A binder to this site on 6-carboxy-5,6,7,8-tetrahydropterin synthase, from the Terrabacteria group, must accommodate two kinds of chemistry. The largely helical surface mixes prolines and other nonpolar residues, which favor burial, with arginines and carboxylates, which are costly to remove from water without a polar partner.

The target sequence was: MYQLVVQVSFCGAHFLRDYEGPCANLHGHNYRVEARVSGSQLDGSGMLVDFKRVKQLLEDIVCPFDHRVTNEVPPFDEMNPTAENMARFVYGRLTEAVRPLGLKVDSVGIWETEKYGAFYSPGE

The starting nanobody (VHH) was: EVQLVESGGGLVQAGESLRLSCAASGSIFLAIEVGWYRQPPGKQREGVAAIDAFDEITYAESVKGRFAISKANAKNTVYLQMNSLRPEDTAVYYCKVRLRGRDYWGQGTQVTVSS

The two are predicted to dock like this:
Amino acid sequence: MYQLVVQVSFCGAHFLRDYEGPCANLHGHNYRVEARVSGSQLDGSGMLVDFKRVKQLLEDIVCPFDHRVTNEVPPFDEMNPTAENMARFVYGRLTEAVRPLGLKVDSVGIWETEKYGAFYSPGE
Amino acid sequence: EVQLVESGGGLVQAGESLRLSCAASGSIFLAIEVGWYRQPPGKQREGVAAIDAFDEITYAESVKGRFAISKANAKNTVYLQMNSLRPEDTAVYYCKVRLRGRDYWGQGTQVTVSS
């Protein structure tokens, strides 16, 4: 079993609905998105998959949020754009995207700052 | 602004299968929910199956184990595989997509199951 780690970034702003703290006000983040992807078969070059291919898939998934107010971009127009919800959303979309490659997404992480991030992975 | 077109309905005998398709005119990649509803003759429209933004699937109790919903975001298409069909499954089946705070509905496709 081999695991690759791929990271991408995007810039966005958001606020939390029905919340009683500073995050209820519009604020911005330089998001860092991390995906861990695994598989067991290497190709003829000894790679599980080209990192650039997974990076491009992840970039395509987060592209709608880049330079946007996340609260205006579905599905976060109808749910709070918390790091937790975003991690789970990206997890599901990346899982669909890598399935034809014979790969599994182990986790997705969203950091809103360099110190604070949320990860999603399926339960056992 | 999203148009939905269902296909795959028809007349079948009890125990047979059908697969419905719903083609969307726009991207459903960001939809908060996609699903299937049905309206049996003389009854109100009822939910059949749905996939939410987290890919969680729900089914009406009457179809669990017989129906399977799926979607292909790259093809902007939602599917409903209907197995072990029964006469009570007779209805007009509608595709629904919720996107940007609005519900979009297809025109419906008739499914008739004879005994």

Each mutant was made from the template, meaning the best design so far, and compared with it. All structures and effects on binding described here came from computation rather than experiment. Residues were numbered sequentially along each chain, not by an antibody convention.

## Mutant 1: positions 29 and 101

Changing F to Y at position 29 in CDR1 and G to Y at position 101 in CDR3 made predicted affinity fall sharply. Binder F29 had rested against target I61 and R93, while G101 only grazed target D77 and E78. The mutant could not be placed reliably. Either added bulk might have been responsible.

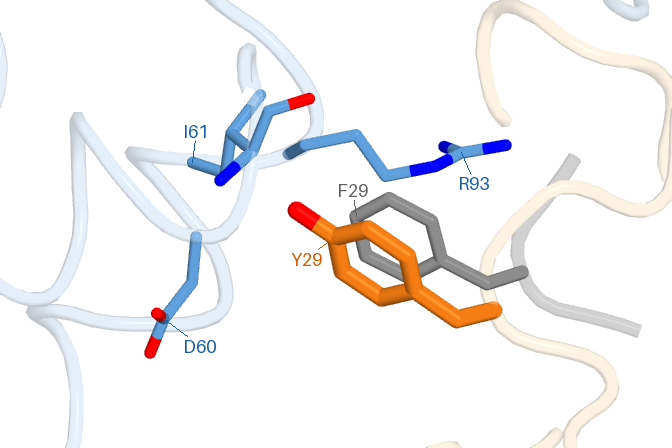
F to Y at position 29, with the old side chain gray, the new one orange, and target D60, I61 and R93 blue. Dashes in these pictures mark polar contacts in a single prediction; some don't hold up in repeat predictions, and the text doesn't count them.

## Mutant 2: position 55

With D to Y at position 55 in CDR2, predicted affinity was essentially unchanged. A salt bridge to target R93 gave way to packing against G92, R93 and E96. Binder N73 lost its hydrogen bonds to target E96, and binder E56 its packing on target R88. Gains and losses apparently cancelled, and D55 was retained.

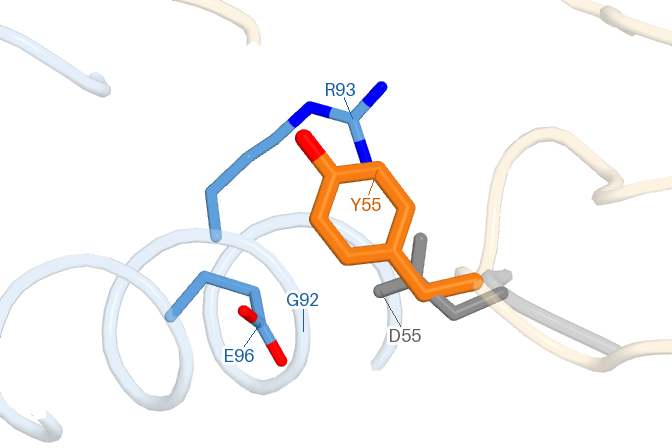
D to Y at position 55, beside target G92, R93 and E96.

## Mutant 3: position 56

The modelled interface deteriorated severely with E to R at position 56 in CDR2. The glutamate had formed a salt bridge with target R88, and the mutant had no dependable binding mode. Reversing the charge probably replaced attraction with repulsion.

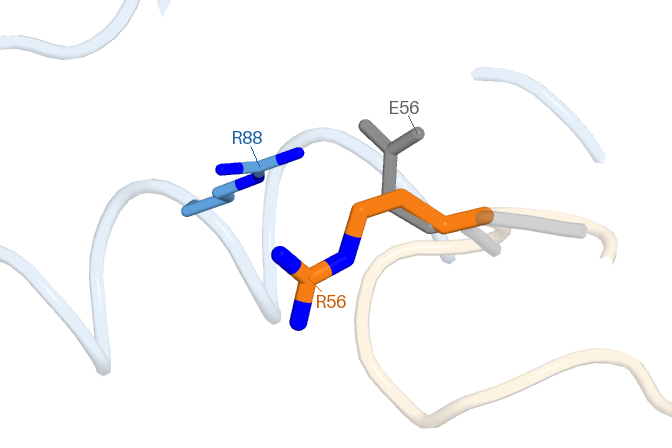
E to R at position 56, beside target R88.

## Mutant 4: position 54

F to Y at position 54 in CDR2 caused a large fall in predicted affinity. The phenylalanine had sat among target M79, N85, R88 and F89. No reliable complex emerged with tyrosine, suggesting that its hydroxyl lacked either room or a hydrogen-bonding partner.

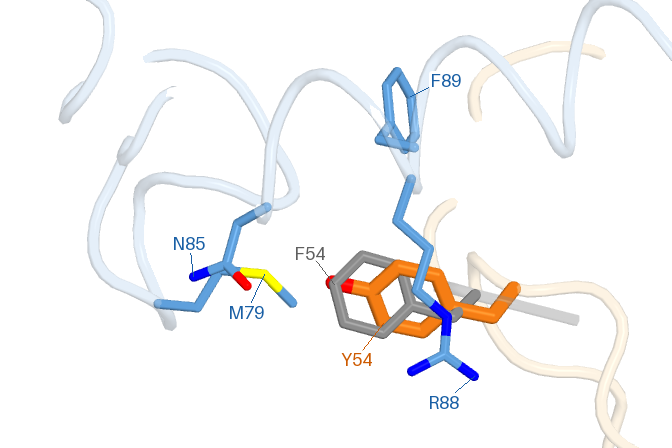
F to Y at position 54, among target M79, N85, R88 and F89.

## Mutant 5: position 30

With L to Y at position 30 in CDR1, the modelled interface improved greatly, and this mutant became the template. Tyrosine kept the leucine's contacts with target P64, P74 and F89, reached F65, and hydrogen-bonded to the backbone of D60 and I61. This patch seemed to suit a ring that could cover nonpolar surface while delivering a hydroxyl to the main chain.

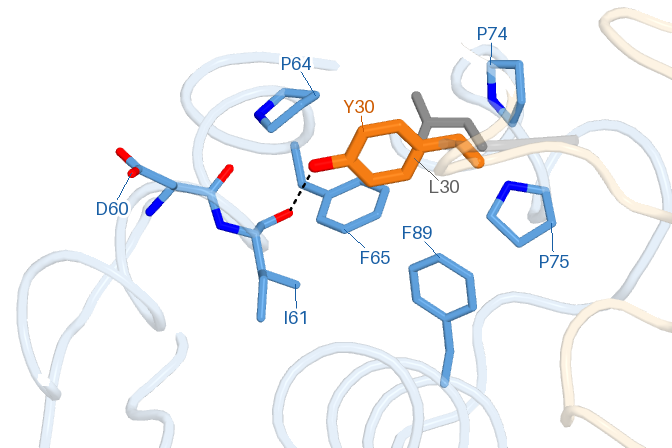
L to Y at position 30, with target D60, I61, P64, F65, P74 and F89.

## Mutant 6: position 98

Predicted affinity fell steeply after R to N at position 98 in CDR3. The arginine had lain against target E78 and formed a salt bridge with it. Short, neutral asparagine presumably could not substitute, although the mutant's placement was too uncertain to show this.

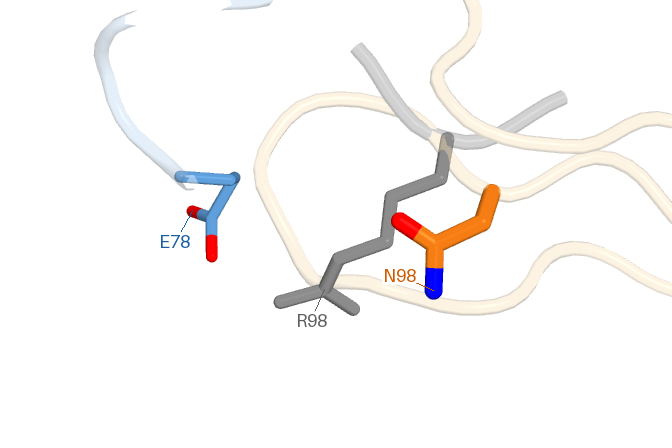
R to N at position 98, beside target E78.

## Mutant 7: position 30

Y to I at position 30 made the modelled interface deteriorate markedly, leaving no trustworthy pose. Isoleucine lacked the hydroxyl to bond with target D60 and I61. Since leucine had been accommodated, branching close to the backbone may have been a further handicap.

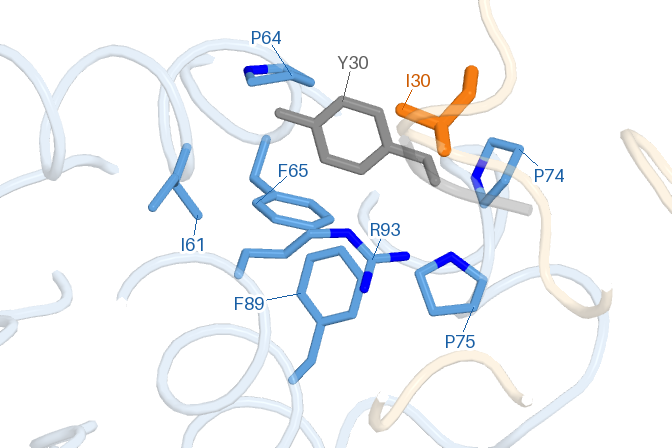
Y to I at position 30, with target I61, P64, F65, P74 and F89.

## Mutant 8: position 32

I to Y at position 32 in CDR1 left predicted affinity about level and was not adopted. Tyrosine preserved the packing against target E78 and M79 but lost that against P75. The larger side chain appeared to offer no net advantage.

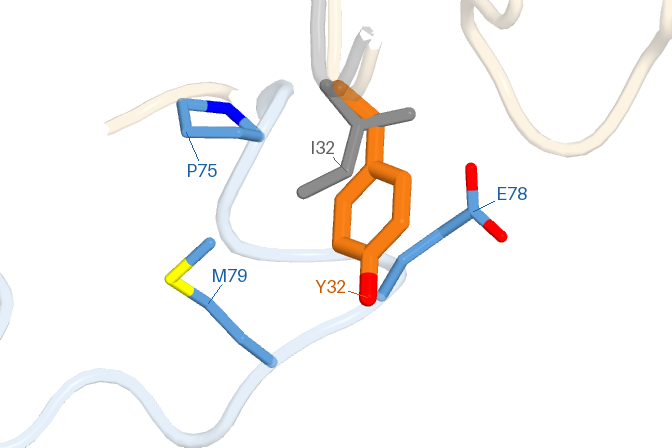
I to Y at position 32, beside target P75, E78 and M79.

## Mutant 9: position 54

F to Y at position 54, now on the Y30 template, again made predicted affinity fall sharply. The fit against target M79, N85, R88 and F89 gave way to an uncertain pose. The gain in CDR1 evidently could not offset the extra hydroxyl here.

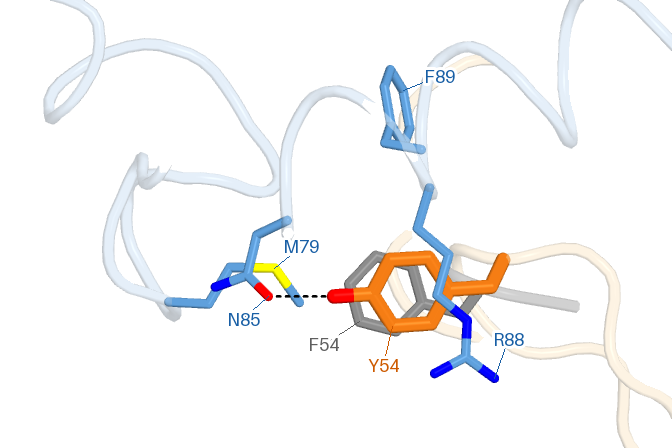
F to Y at position 54, with target M79, N85, R88 and F89.

## Mutant 10: positions 29 and 30

When F to E at position 29 accompanied Y to N at position 30, the modelled interface deteriorated greatly. Binder E29 kept only the backbone hydrogen bond to target R93. Binder N30 touched target P74 and F89 and bonded to R93, but lost D60, I61, P64 and F65.

Elsewhere, binder G101 gained a backbone hydrogen bond to target E78, while binder E56 lost its packing on target R88 and binder N73 its hydrogen bonds to target E96. Removing two aromatic rings probably cost much buried surface, but their contributions could not be separated.

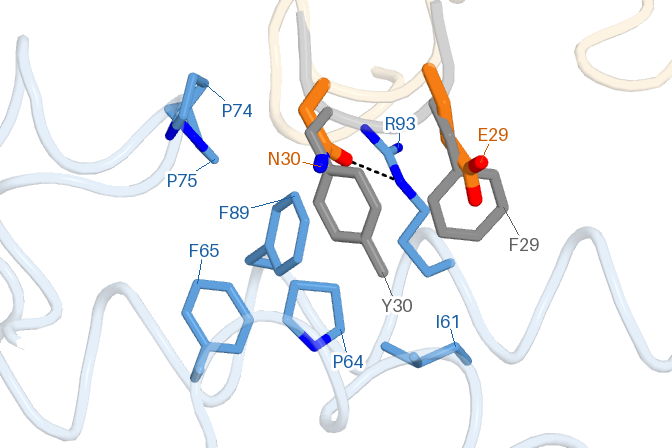
F to E at position 29 and Y to N at position 30, with target I61, P64, F65, P74, F89 and R93.

## Mutant 11: position 54

Predicted affinity rose with F to L at position 54, which was carried forward. Leucine retained contact with target M79, N85, R88 and F89 and added a backbone hydrogen bond to R88. A smaller nonpolar side chain may have let the loop settle closer, consistent with tyrosine's poor showing.

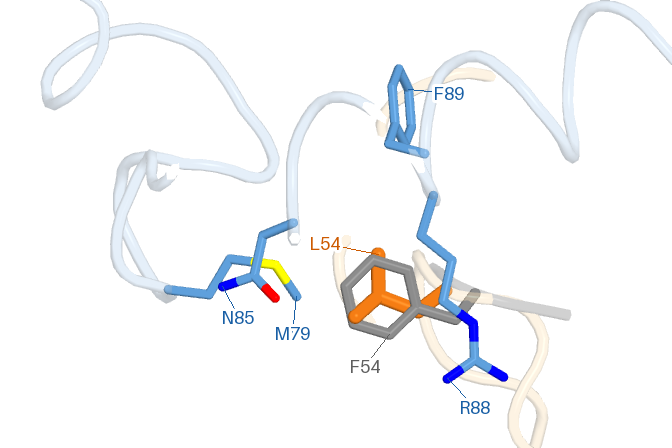
F to L at position 54, among target M79, N85, R88 and F89.

## Mutant 12: position 32

Repeated on the L54 template, I to Y at position 32 left the modelled interface about as favorable as before. Contact with target P75 was again lost while E78 and M79 stayed engaged, and the template kept isoleucine.

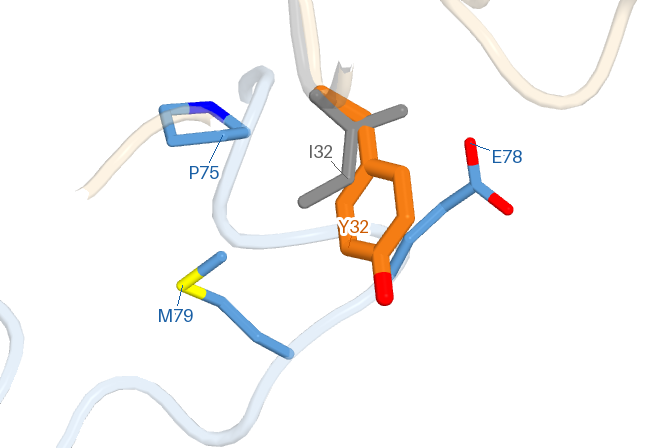
I to Y at position 32, with target P75, E78 and M79.

## Mutant 13: positions 29 and 101

Together, F to T at position 29 and G to R at position 101 improved the modelled interface, and both entered the template. Threonine gave up target I61 but kept the packing and backbone hydrogen bond with R93. Where glycine had scarcely made contact, arginine lay against target E78 and bonded to the backbone of D77. A positive charge plausibly suited this acidic patch, although neither mutation was tested alone.

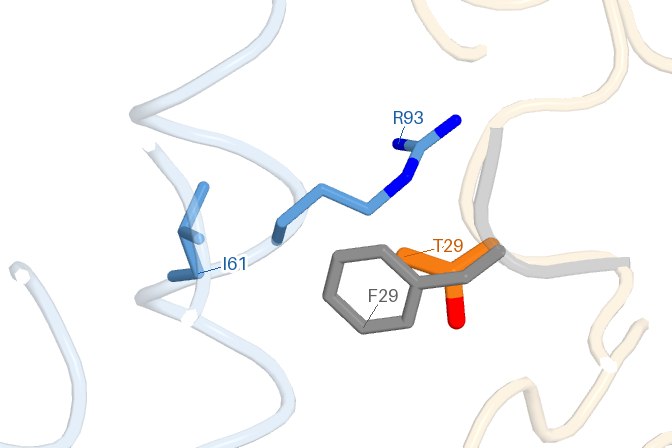
F to T at position 29, beside target I61 and R93.

## Mutant 14: positions 31 and 55

A to P at position 31 in CDR1, combined with D to N at position 55, made predicted affinity fall steeply, and no reliable pose was found. The alanine had only brushed target P75 and R93, whereas the aspartate had paired with R93. Because tyrosine had earlier replaced that salt bridge at no net cost, loop distortion by proline was a plausible but unproven cause.

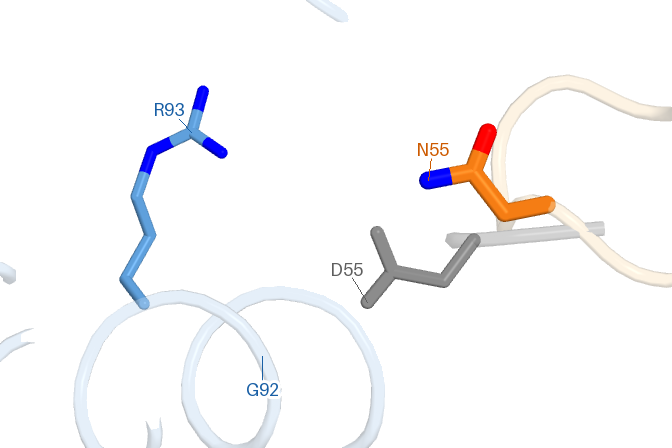
D to N at position 55, beside target G92 and R93.

## Mutant 15: position 32

Predicted affinity held roughly steady with I to N at position 32, which was not kept. Asparagine hydrogen-bonded to target D77 and the backbone of P75 but lost M79. Binder Y30 and A53 also lost packing on target P75 and F89, respectively. Polar gains seemed to balance nonpolar losses.

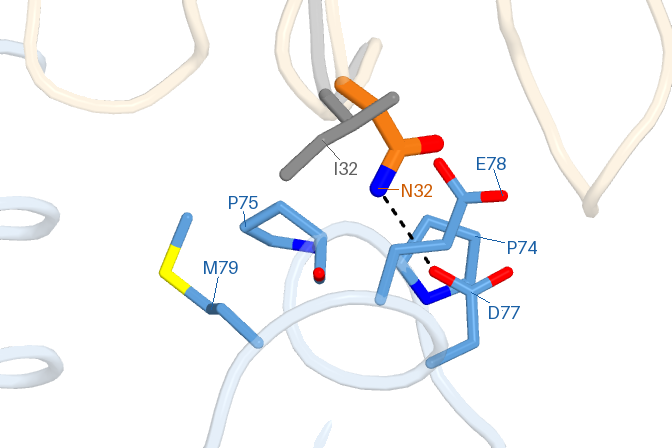
I to N at position 32, with target P75, D77, E78 and M79.

## Mutant 16: position 54

The reversion L to F at position 54 made the modelled interface deteriorate. Phenylalanine touched the same target residues, but the backbone hydrogen bond to R88 disappeared. A new salt bridge between binder framework K71 and target E96 apparently did not compensate.

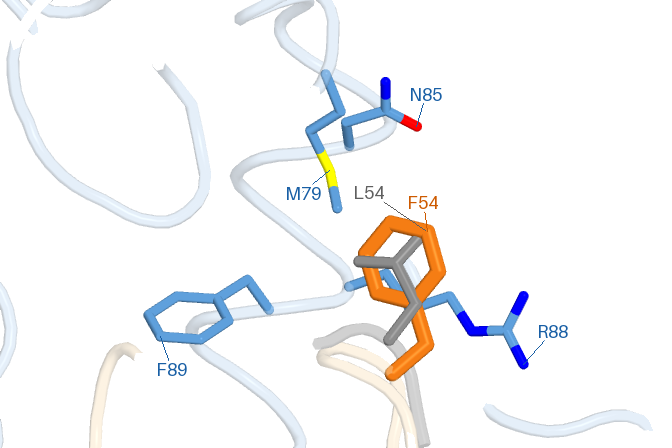
L to F at position 54, among target M79, N85, R88 and F89.

## Mutant 17: position 98

R to Y at position 98 brought a large fall in predicted affinity. Tyrosine still lay against target E78, but a hydrogen bond replaced the salt bridge. Together with the asparagine result, this suggested that the positive charge itself mattered.

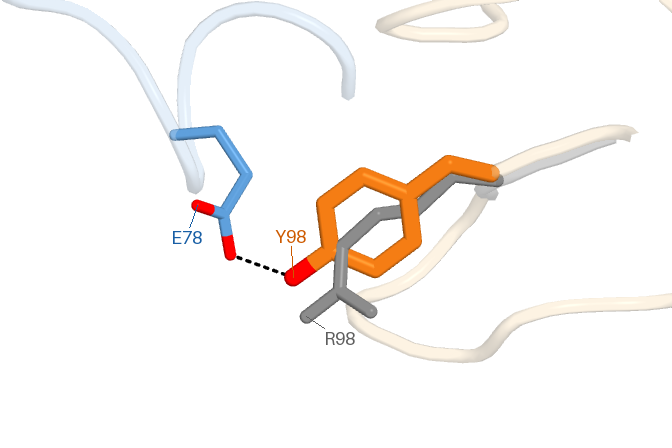
R to Y at position 98, beside target E78.

## The final design and what the predictions favored

The best design was mutant 13: EVQLVESGGGLVQAGESLRLSCAASGSITYAIEVGWYRQPPGKQREGVAAIDALDEITYAESVKGRFAISKANAKNTVYLQMNSLRPEDTAVYYCKVRLRRRDYWGQGTQVTVSS

It differed from the start by T29, Y30, L54 and R101, and had a confidently modelled interface and much higher predicted affinity.

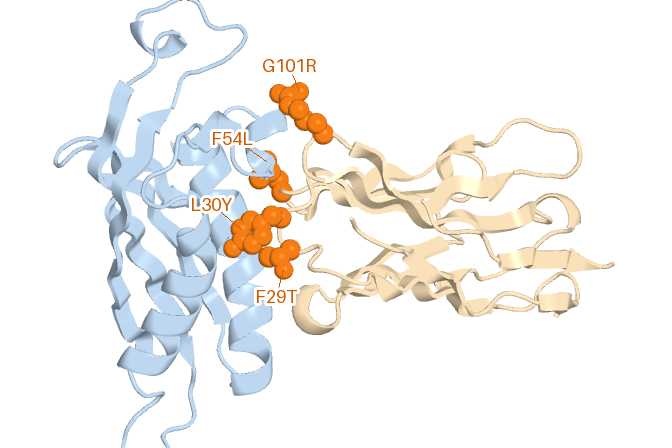
The final complex, with the target pale blue, the binder pale orange, and side chains that differ from the start as orange spheres.

The predictions favored two well-fitted packing residues supported by complementary charges. Binder position 30 did best with tyrosine, which covered the target's proline and phenylalanine patch and bonded to its backbone. Position 54 preferred compact, nonpolar leucine against target M79, N85, R88 and F89. An acid was favored at binder position 56, opposite target R88, and arginine at 98, opposite target E78. Binder T29 and R101 helped as a pair, while position 32 tolerated both tyrosine and asparagine, and position 55 accepted tyrosine.

The predictions argued against isoleucine at 30, aromatic rings at 54 (especially tyrosine), charge reversal at 56 and neutral replacements at 98. The binder combinations Y29 with Y101, E29 with N30, and P31 with N55 were also disfavored, though these could be judged only as pairs.